The binder covers a patch of helix, short strands and loops on an Actinomycetes HNH endonuclease 5 domain-containing protein, where aromatic and aliphatic side chains lie among polar and charged ones.

Target: MPKRPCLICGVLSNDSRCPAHQRRRSTMERSRRAQAVAAHRAQHGNWCPGWQRDAHAADDLTADHVTPVAAGGSESGPLQCLCRSCNSRKRDSIERG

Starting antibody Fv: VH: EVKLLESGGGLVQPGGSLKLSCAASGFTFSDYYMNWVRQAPGKGLEWIGEINYSGGTINYTPSLKDKFIISRDNAKNTLYLQMIKVRSEDTALYYCVRRKEYFKPPDSWGQGTLVTVSA VL: QAVVTQESALTTSPGETVTLTCRSSTGAVTEFSYLNWVQEKPDHLFTGLIGGVSNRLPGVPARFSGSLIGDKAALTITGAQTEDEAIYFCALIINRLEVFGGGTKLTVL

Folding the sequences together gives this model.
Amino acid sequence: MPKRPCLICGVLSNDSRCPAHQRRRSTMERSRRAQAVAAHRAQHGNWCPGWQRDAHAADDLTADHVTPVAAGGSESGPLQCLCRSCNSRKRDSIERG
Amino acid sequence: EVKLLESGGGLVQPGGSLKLSCAASGFTFSDYYMNWVRQAPGKGLEWIGEINYSGGTINYTPSLKDKFIISRDNAKNTLYLQMIKVRSEDTALYYCVRRKEYFKPPDSWGQGTLVTVSA
Amino acid sequence: QAVVTQESALTTSPGETVTLTCRSSTGAVTEFSYLNWVQEKPDHLFTGLIGGVSNRLPGVPARFSGSLIGDKAALTITGAQTEDEAIYFCALIINRLEVFGGGTKLTVL
Repeated sequence: MPKRPCLICGVLSNDSRCPAHQRRRSTMERSRRAQAVAAHRAQHGNWCPGWQRDAHAADDLTADHVTPVAAGGSESGPLQCLCRSCNSRKRDSIERG
Repeated sequence: EVKLLESGGGLVQPGGSLKLSCAASGFTFSDYYMNWVRQAPGKGLEWIGEINYSGGTINYTPSLKDKFIISRDNAKNTLYLQMIKVRSEDTALYYCVRRKEYFKPPDSWGQGTLVTVSA
Repeated sequence: QAVVTQESALTTSPGETVTLTCRSSTGAVTEFSYLNWVQEKPDHLFTGLIGGVSNRLPGVPARFSGSLIGDKAALTITGAQTEDEAIYFCALIINRLEVFGGGTKLTVL
């Protein structure tokens, strides 16, 4: 595996971020997603807006990017909350296209 | 071109009933959530309610829930608002509004139809 | 009952930058408030401008931008034009109900 400089500090590593900055990034991402789910529940309750289907009650909400990073969205871009099945439907529709 | 054309407004006495229609064209009607919004003279906007793609789920502003009935006929590309036991404060322009999905902003508005409630 | 609050009136001049705000009585406006901005011109001509926090709808001029500032939503017009004179409504979805603000009358002199 070719080593590359860390995007944050420049230290050569196996990934685009060194282990320390990868760990910091993962913690920040987990916290942001948890805050997103909490904010959604505070405003809408256990409710999924739906992905290519009607909105419905759901208690398994997850947060993901409105525009996936792999499809050109920003890592800091807006999140949306969907239930697990609707997030899976969203990922499947993007991967087939 | 997307068109939303409301009709059925007019003069109605307090306690009466009226049914408004919104004829839709230029898009696949069944792919859109539909909404009713009203504007009393000299006032701002008030959301009345929404109806999902199939017509199976309808949400209303709570104070209006038992006064209005929203329905749709996807075969006729028409949205409806049944008004029941109207009062003078129901005098307003009534707008048909579409949105692609629940979390998407409204992207087309009709011209409105005027309902006047007067004794 | 949720109340959405906007400035009642603002005045600007052509070429100036003006910012309209939108506040909720129930808490901070967030990306999950499903915020949108709508322009009303005479006679009751409604045009959607911004969906979500910052997503311009098709055909909306680039001078219109949306953001969150503190606990409020903001609509910014950078380089206002005389045709921007209108009433601007924000709307939020709070507990599955859409709630409109009172509207801001923007005058461009």

Every structure and binding change here comes from computation, not from experiment. Numbering runs sequentially along each chain, and binder residues are marked VH or VL.

Q: The starting design has no reliable pose, so its contacts are unknown. What happens to binding with VL F32W+Y34L, in CDR-L1?

A: It likely goes down. The mutant also lacks a reliable pose, so contacts cannot explain why. The starting design remains the running best.

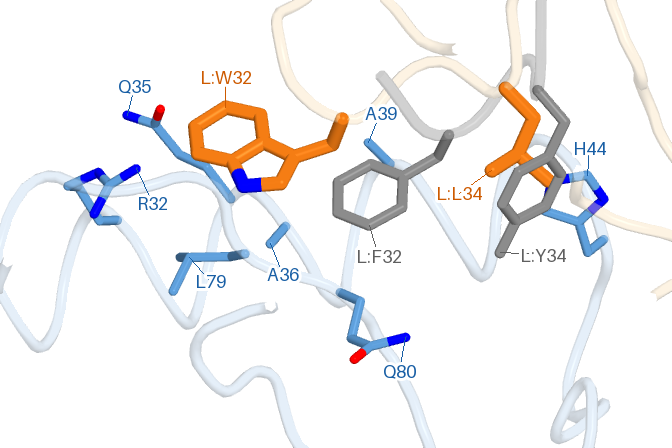
VL F32W+Y34L near target R32, Q35, A36, A39 and H44, with old side chains gray, new ones orange and target residues blue. Each close-up shows one of several predicted models, with close polar atoms joined by dashes; the text counts only contacts that most of the models share.

Q: Might VH S54G+K100E, at CDR-H2 and CDR-H3 positions whose contacts are likewise unknown, be expected to bind more poorly?

A: No; it should bind better, and it becomes the running best. Neither new residue touches the target consistently, so the benefit may be indirect, perhaps through loop flexibility or charge.

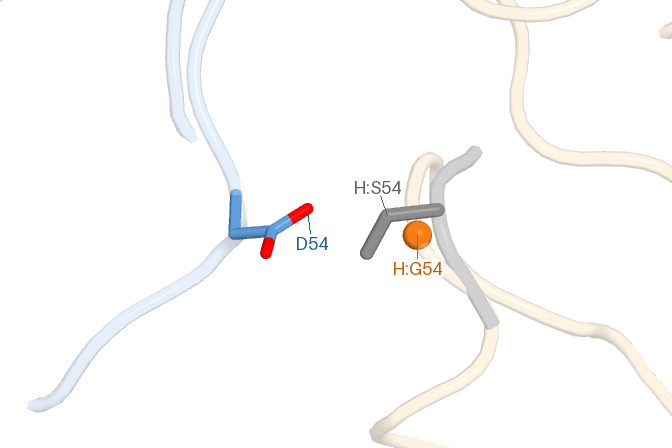
VH S54G near target D54.

Q: VL E31 forms a salt bridge with target R32, and VL I93 in CDR-L3 grazes target Q43 and H44. Would VL E31D+I93V disrupt binding?

A: Yes, severely, by prediction. No dependable pose remains. Both side chains lose a carbon, and aspartate may fall short of the arginine, though either mutation could be responsible.

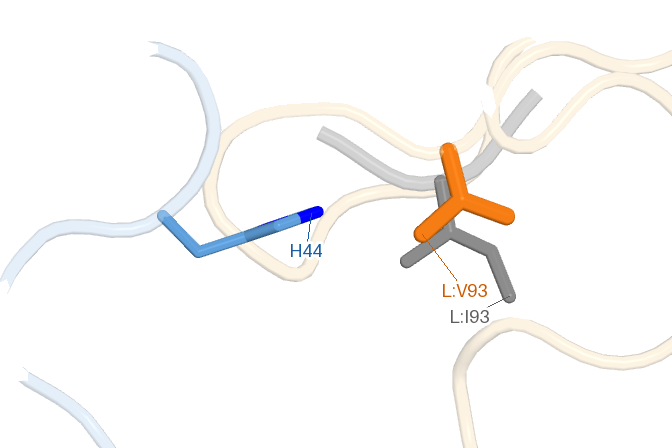
VL I93V near target H44.

Q: VL G52 in CDR-L2 makes no lasting contact. What happens to binding with VL G52Y?

A: It likely rises sharply, giving a new running best. The tyrosine lies against target V66, P78 and Q80 and hydrogen-bonds to Q80, plausibly covering surface that glycine cannot. VH F103 shifts from target V66 and Q80 to H40 and P49.

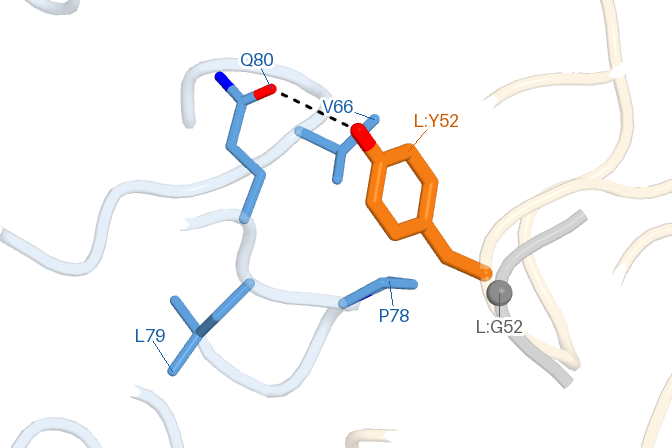
VL G52Y near target V66, P78, L79 and Q80.

Q: VH E101 in CDR-H3 rests on target W51 and pairs with target K90. Might VH E101T be expected to bind more poorly?

A: Yes, poorer binding is expected. Threonine hydrogen-bonds to the target P49 backbone, but being short and neutral it loses both earlier contacts, which probably costs more.

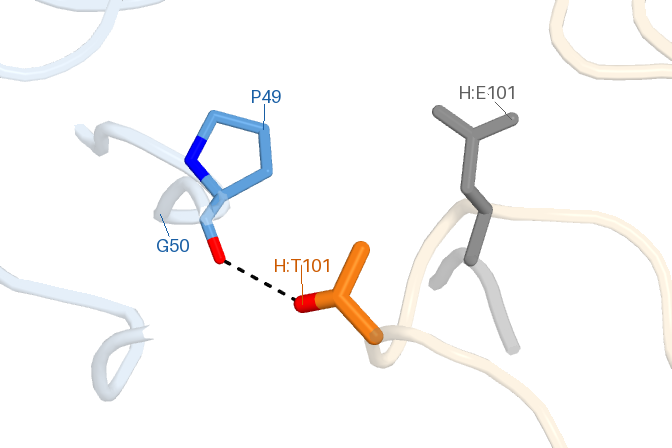
VH E101T near target P49 and G50, with the old binder laid onto the new pose.

Q: VH N52 in CDR-H2 hydrogen-bonds to target D54. Would VH N52S+E101T, which also replaces the glutamate touching target W51 and K90, disrupt binding?

A: Yes, predicted binding falls. Serine keeps the bond to target D54, while threonine only brushes target P49 and G50. Losing the glutamate is the likelier cause, since that alone is unfavorable.

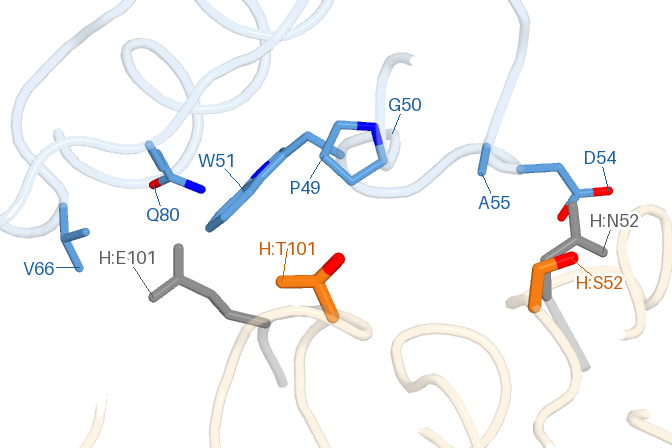
VH N52S+E101T near target P49, G50, W51 and D54.

Q: VH N52 bonds to target D54, and VH F103 in CDR-H3 sits against target H40, H44 and P49. What happens with VH N52L+F103D?

A: Binding likely drops steeply, and the pose becomes uncertain. Leucine's side chain cannot hydrogen-bond, and aspartate puts charge where a ring lay among rings; either could be costly.

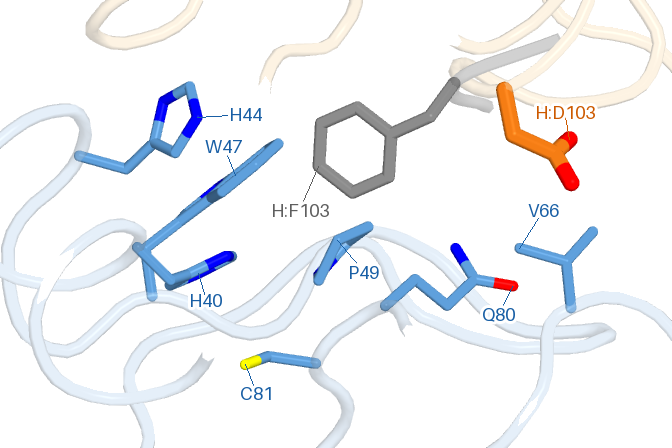
VH F103D near target H40, H44, W47 and P49.

Q: VL F32 covers target R32, Q35, A36 and A39. VL Y34 hydrogen-bonds to target H40 and leans on H44. Might VL F32T+Y34M bind more poorly?

A: Yes, much poorer binding is expected, with no trustworthy pose. Threonine probably covers too little helix, and methionine lacks the hydroxyl. Both tested replacements of this pair fare badly, though neither isolates one position.

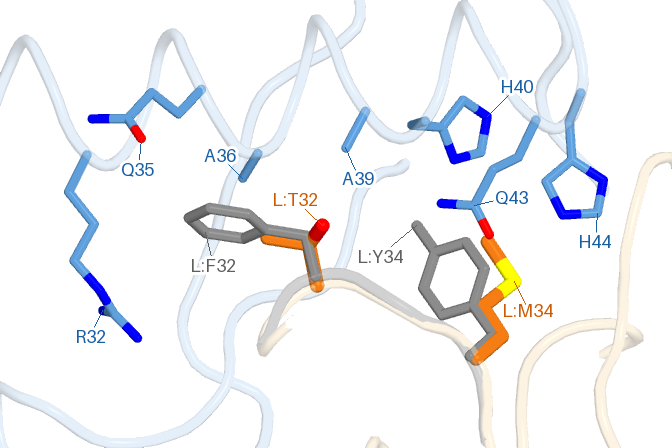
VL F32T+Y34M laid onto the earlier design's pose, near target R32, Q35, A36, A39, H40 and H44.

Q: VL Y52 touches target V66, P78 and Q80, and VL S54 just reaches P78. Would VL Y52F+S54K disrupt binding?

A: Yes, modelled binding weakens. Phenylalanine keeps the packing but loses the hydrogen bond to target Q80, and lysine finds no stable partner. The missing hydroxyl or the added charge on a binder facing a basic target may be to blame.

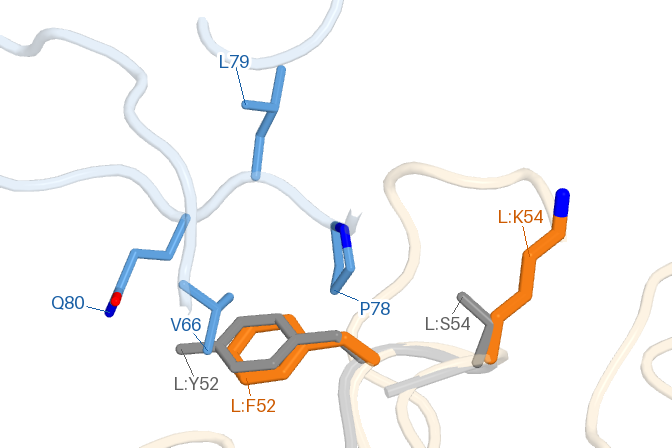
VL Y52F+S54K near target V66, P78, L79 and Q80.

Q: VH Y102 in CDR-H3 lies on target W47 and P49. What happens to binding with VH Y102Q?

A: It likely stays put, and the running best is unchanged. Glutamine hydrogen-bonds to target W47 and touches P49 and A55, apparently a fair exchange for the ring.

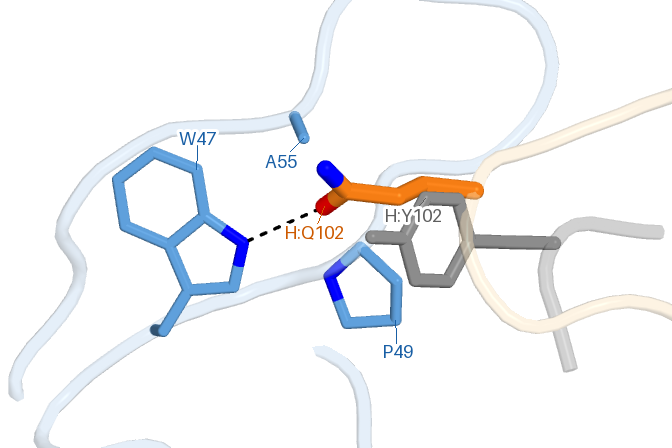
VH Y102Q near target W47, P49 and A55.

Q: VH Y53 in CDR-H2 contacts target W51, Q52 and R53 and bonds to the backbone of G50 and Q52. Might VH Y53Q bind more poorly?

A: No; binding should be similar. Glutamine holds no steady contact, but VH T57 gains hydrogen bonds to target D54 and A55, which may compensate. The mutation is not carried forward.

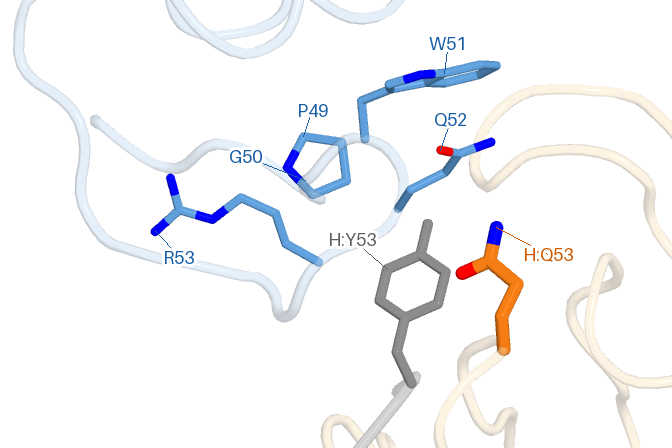
VH Y53Q near target G50, W51, Q52 and R53.

Q: VH T57 in CDR-H2 touches target A55, while VL Y52 spans target V66, P78 and Q80. Would VH T57I+VL Y52T disrupt binding?

A: Yes, a large loss is predicted. Isoleucine loses the contact, and the new threonine reaches only target P78. Leaving target V66 and Q80 with no replacement contact probably contributes.

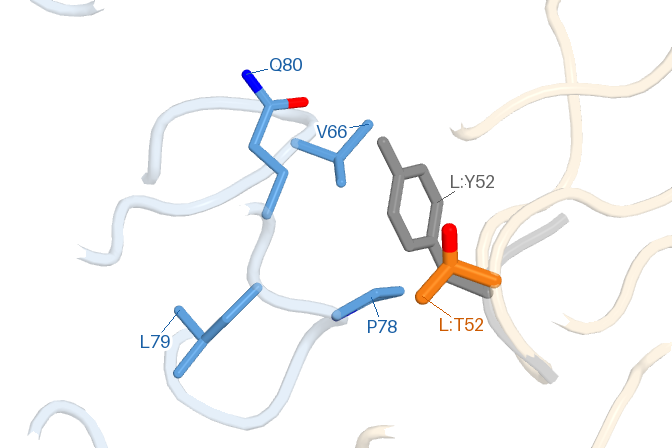
VL Y52T near target V66, P78, L79 and Q80.

Q: Beside VL Y52 on that same patch, VL N55 skims target V66, T67 and P78. What happens with VL Y52S+N55D?

A: Binding likely stays level, so the running best stands. Serine reaches only target P78, but aspartate packs against V66 and P78 and hydrogen-bonds to T67, while VL Y34 picks up target Q80. Neighbors can apparently stand in for the tyrosine.

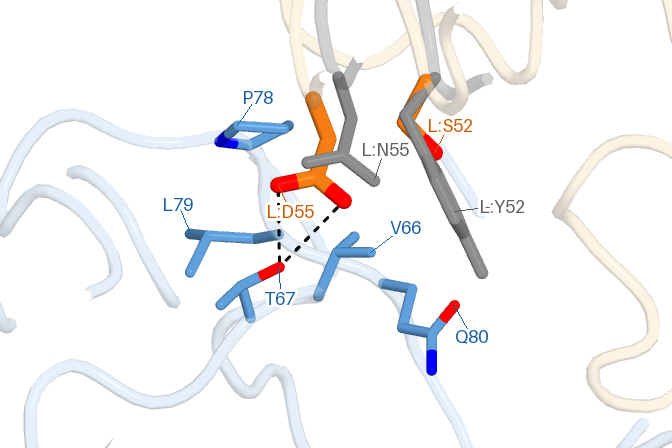
VL Y52S+N55D near target V66, T67, P78 and Q80.

Q: VH D31 in CDR-H1 touches target Q52, and VL N95 in CDR-L3 shares a backbone hydrogen bond with target Q43. Might VH D31T+VL N95L bind more poorly?

A: No; it should bind better, and it becomes the running best. Threonine makes no regular contact, and leucine keeps the backbone bond. VH N52 and Y53 gain contacts with target D54, while VH E101 loses its salt bridge. That rearrangement may help, but neither mutation can be credited alone.

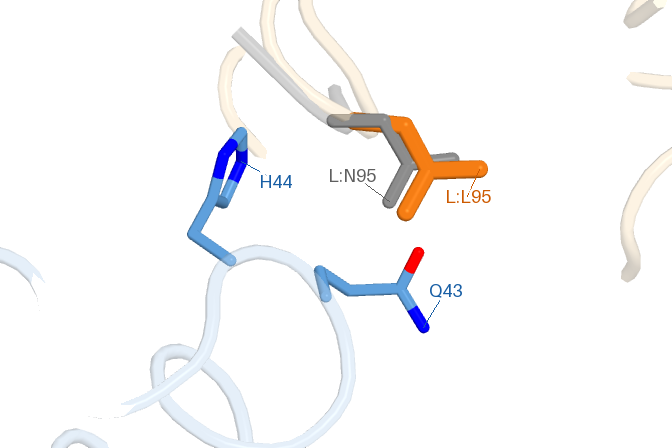
VL N95L near target Q43 and H44.

Q: VL L95 bonds to the target Q43 backbone. VL R96 bonds to the target H44 backbone and lies on W47. Would VL L95N+R96T disrupt binding?

A: Yes, heavily, in the prediction. The restored asparagine keeps the backbone bond, but threonine hardly reaches target H44. Losing arginine's long reach probably matters, though the reversion may contribute.

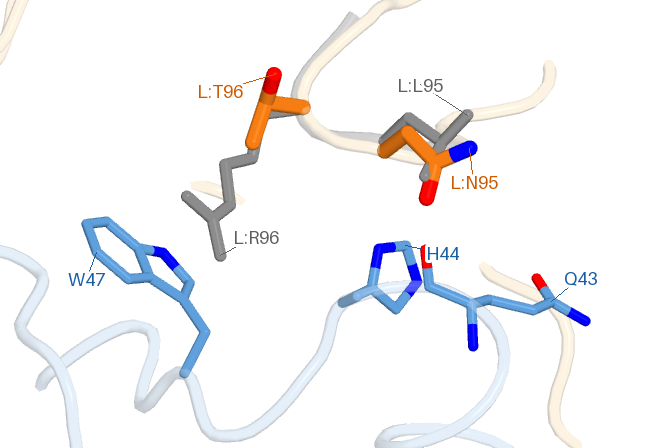
VL L95N+R96T near target Q43, H44 and W47.

Q: VH E101 now touches only target W51. What happens to binding with VH E101T in this background?

A: It likely goes far down. Threonine again trades target W51 for the P49 backbone, and VH Y53 and F103 lose contacts. With the salt bridge already absent, the packing on target W51 looks like the important loss.

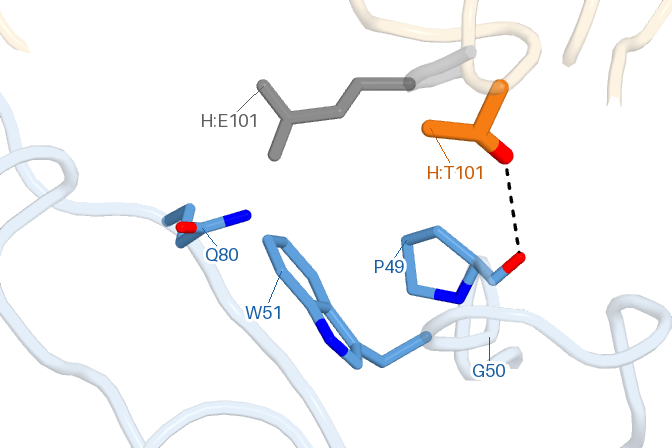
VH E101T near target P49, G50 and W51.

The overall best carries VH D31T+S54G+K100E and VL G52Y+N95L. It is predicted to bind far better than the start, with moderate confidence in its interface.

Final design: VH: EVKLLESGGGLVQPGGSLKLSCAASGFTFSTYYMNWVRQAPGKGLEWIGEINYGGGTINYTPSLKDKFIISRDNAKNTLYLQMIKVRSEDTALYYCVRREEYFKPPDSWGQGTLVTVSA VL: QAVVTQESALTTSPGETVTLTCRSSTGAVTEFSYLNWVQEKPDHLFTGLIGYVSNRLPGVPARFSGSLIGDKAALTITGAQTEDEAIYFCALIILRLEVFGGGTKLTVL

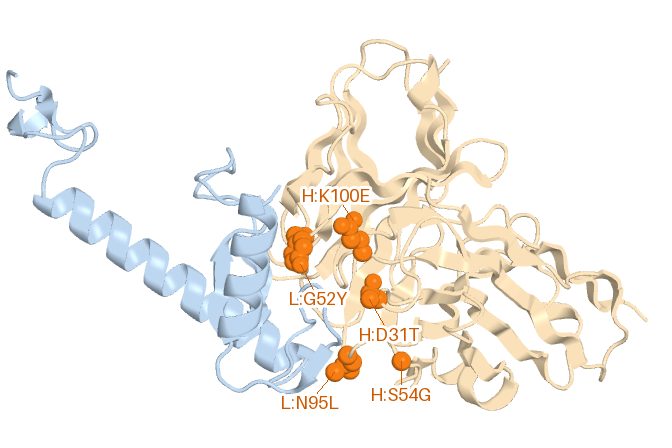
The final complex, with the target pale blue, the binder pale orange and side chains that differ from the start as orange spheres.

For this target, the predictions favor covering V66, P78 and Q80, most clearly with tyrosine at VL 52, and keeping glutamate at VH 101 against target W51. Mutants with paired changes also suggest keeping aromatics at VL 32, VL 34 and VH 103 over the target helix, glutamate at VL 31 for target R32, arginine at VL 96 for target H44 and W47, and a hydrogen-bond donor at VH 52 for target D54. The carried-forward VH T31, G54, E100 and VL L95 are favored too, though only as tested in pairs. VH 53 and 102 tolerate glutamine.

The predictions argue against threonine at VH 101, shortening the side chains that reach the target's charged and aromatic residues, replacing VH F103 with an acid, and shrinking VL Y52 without a neighbor to take over its contacts.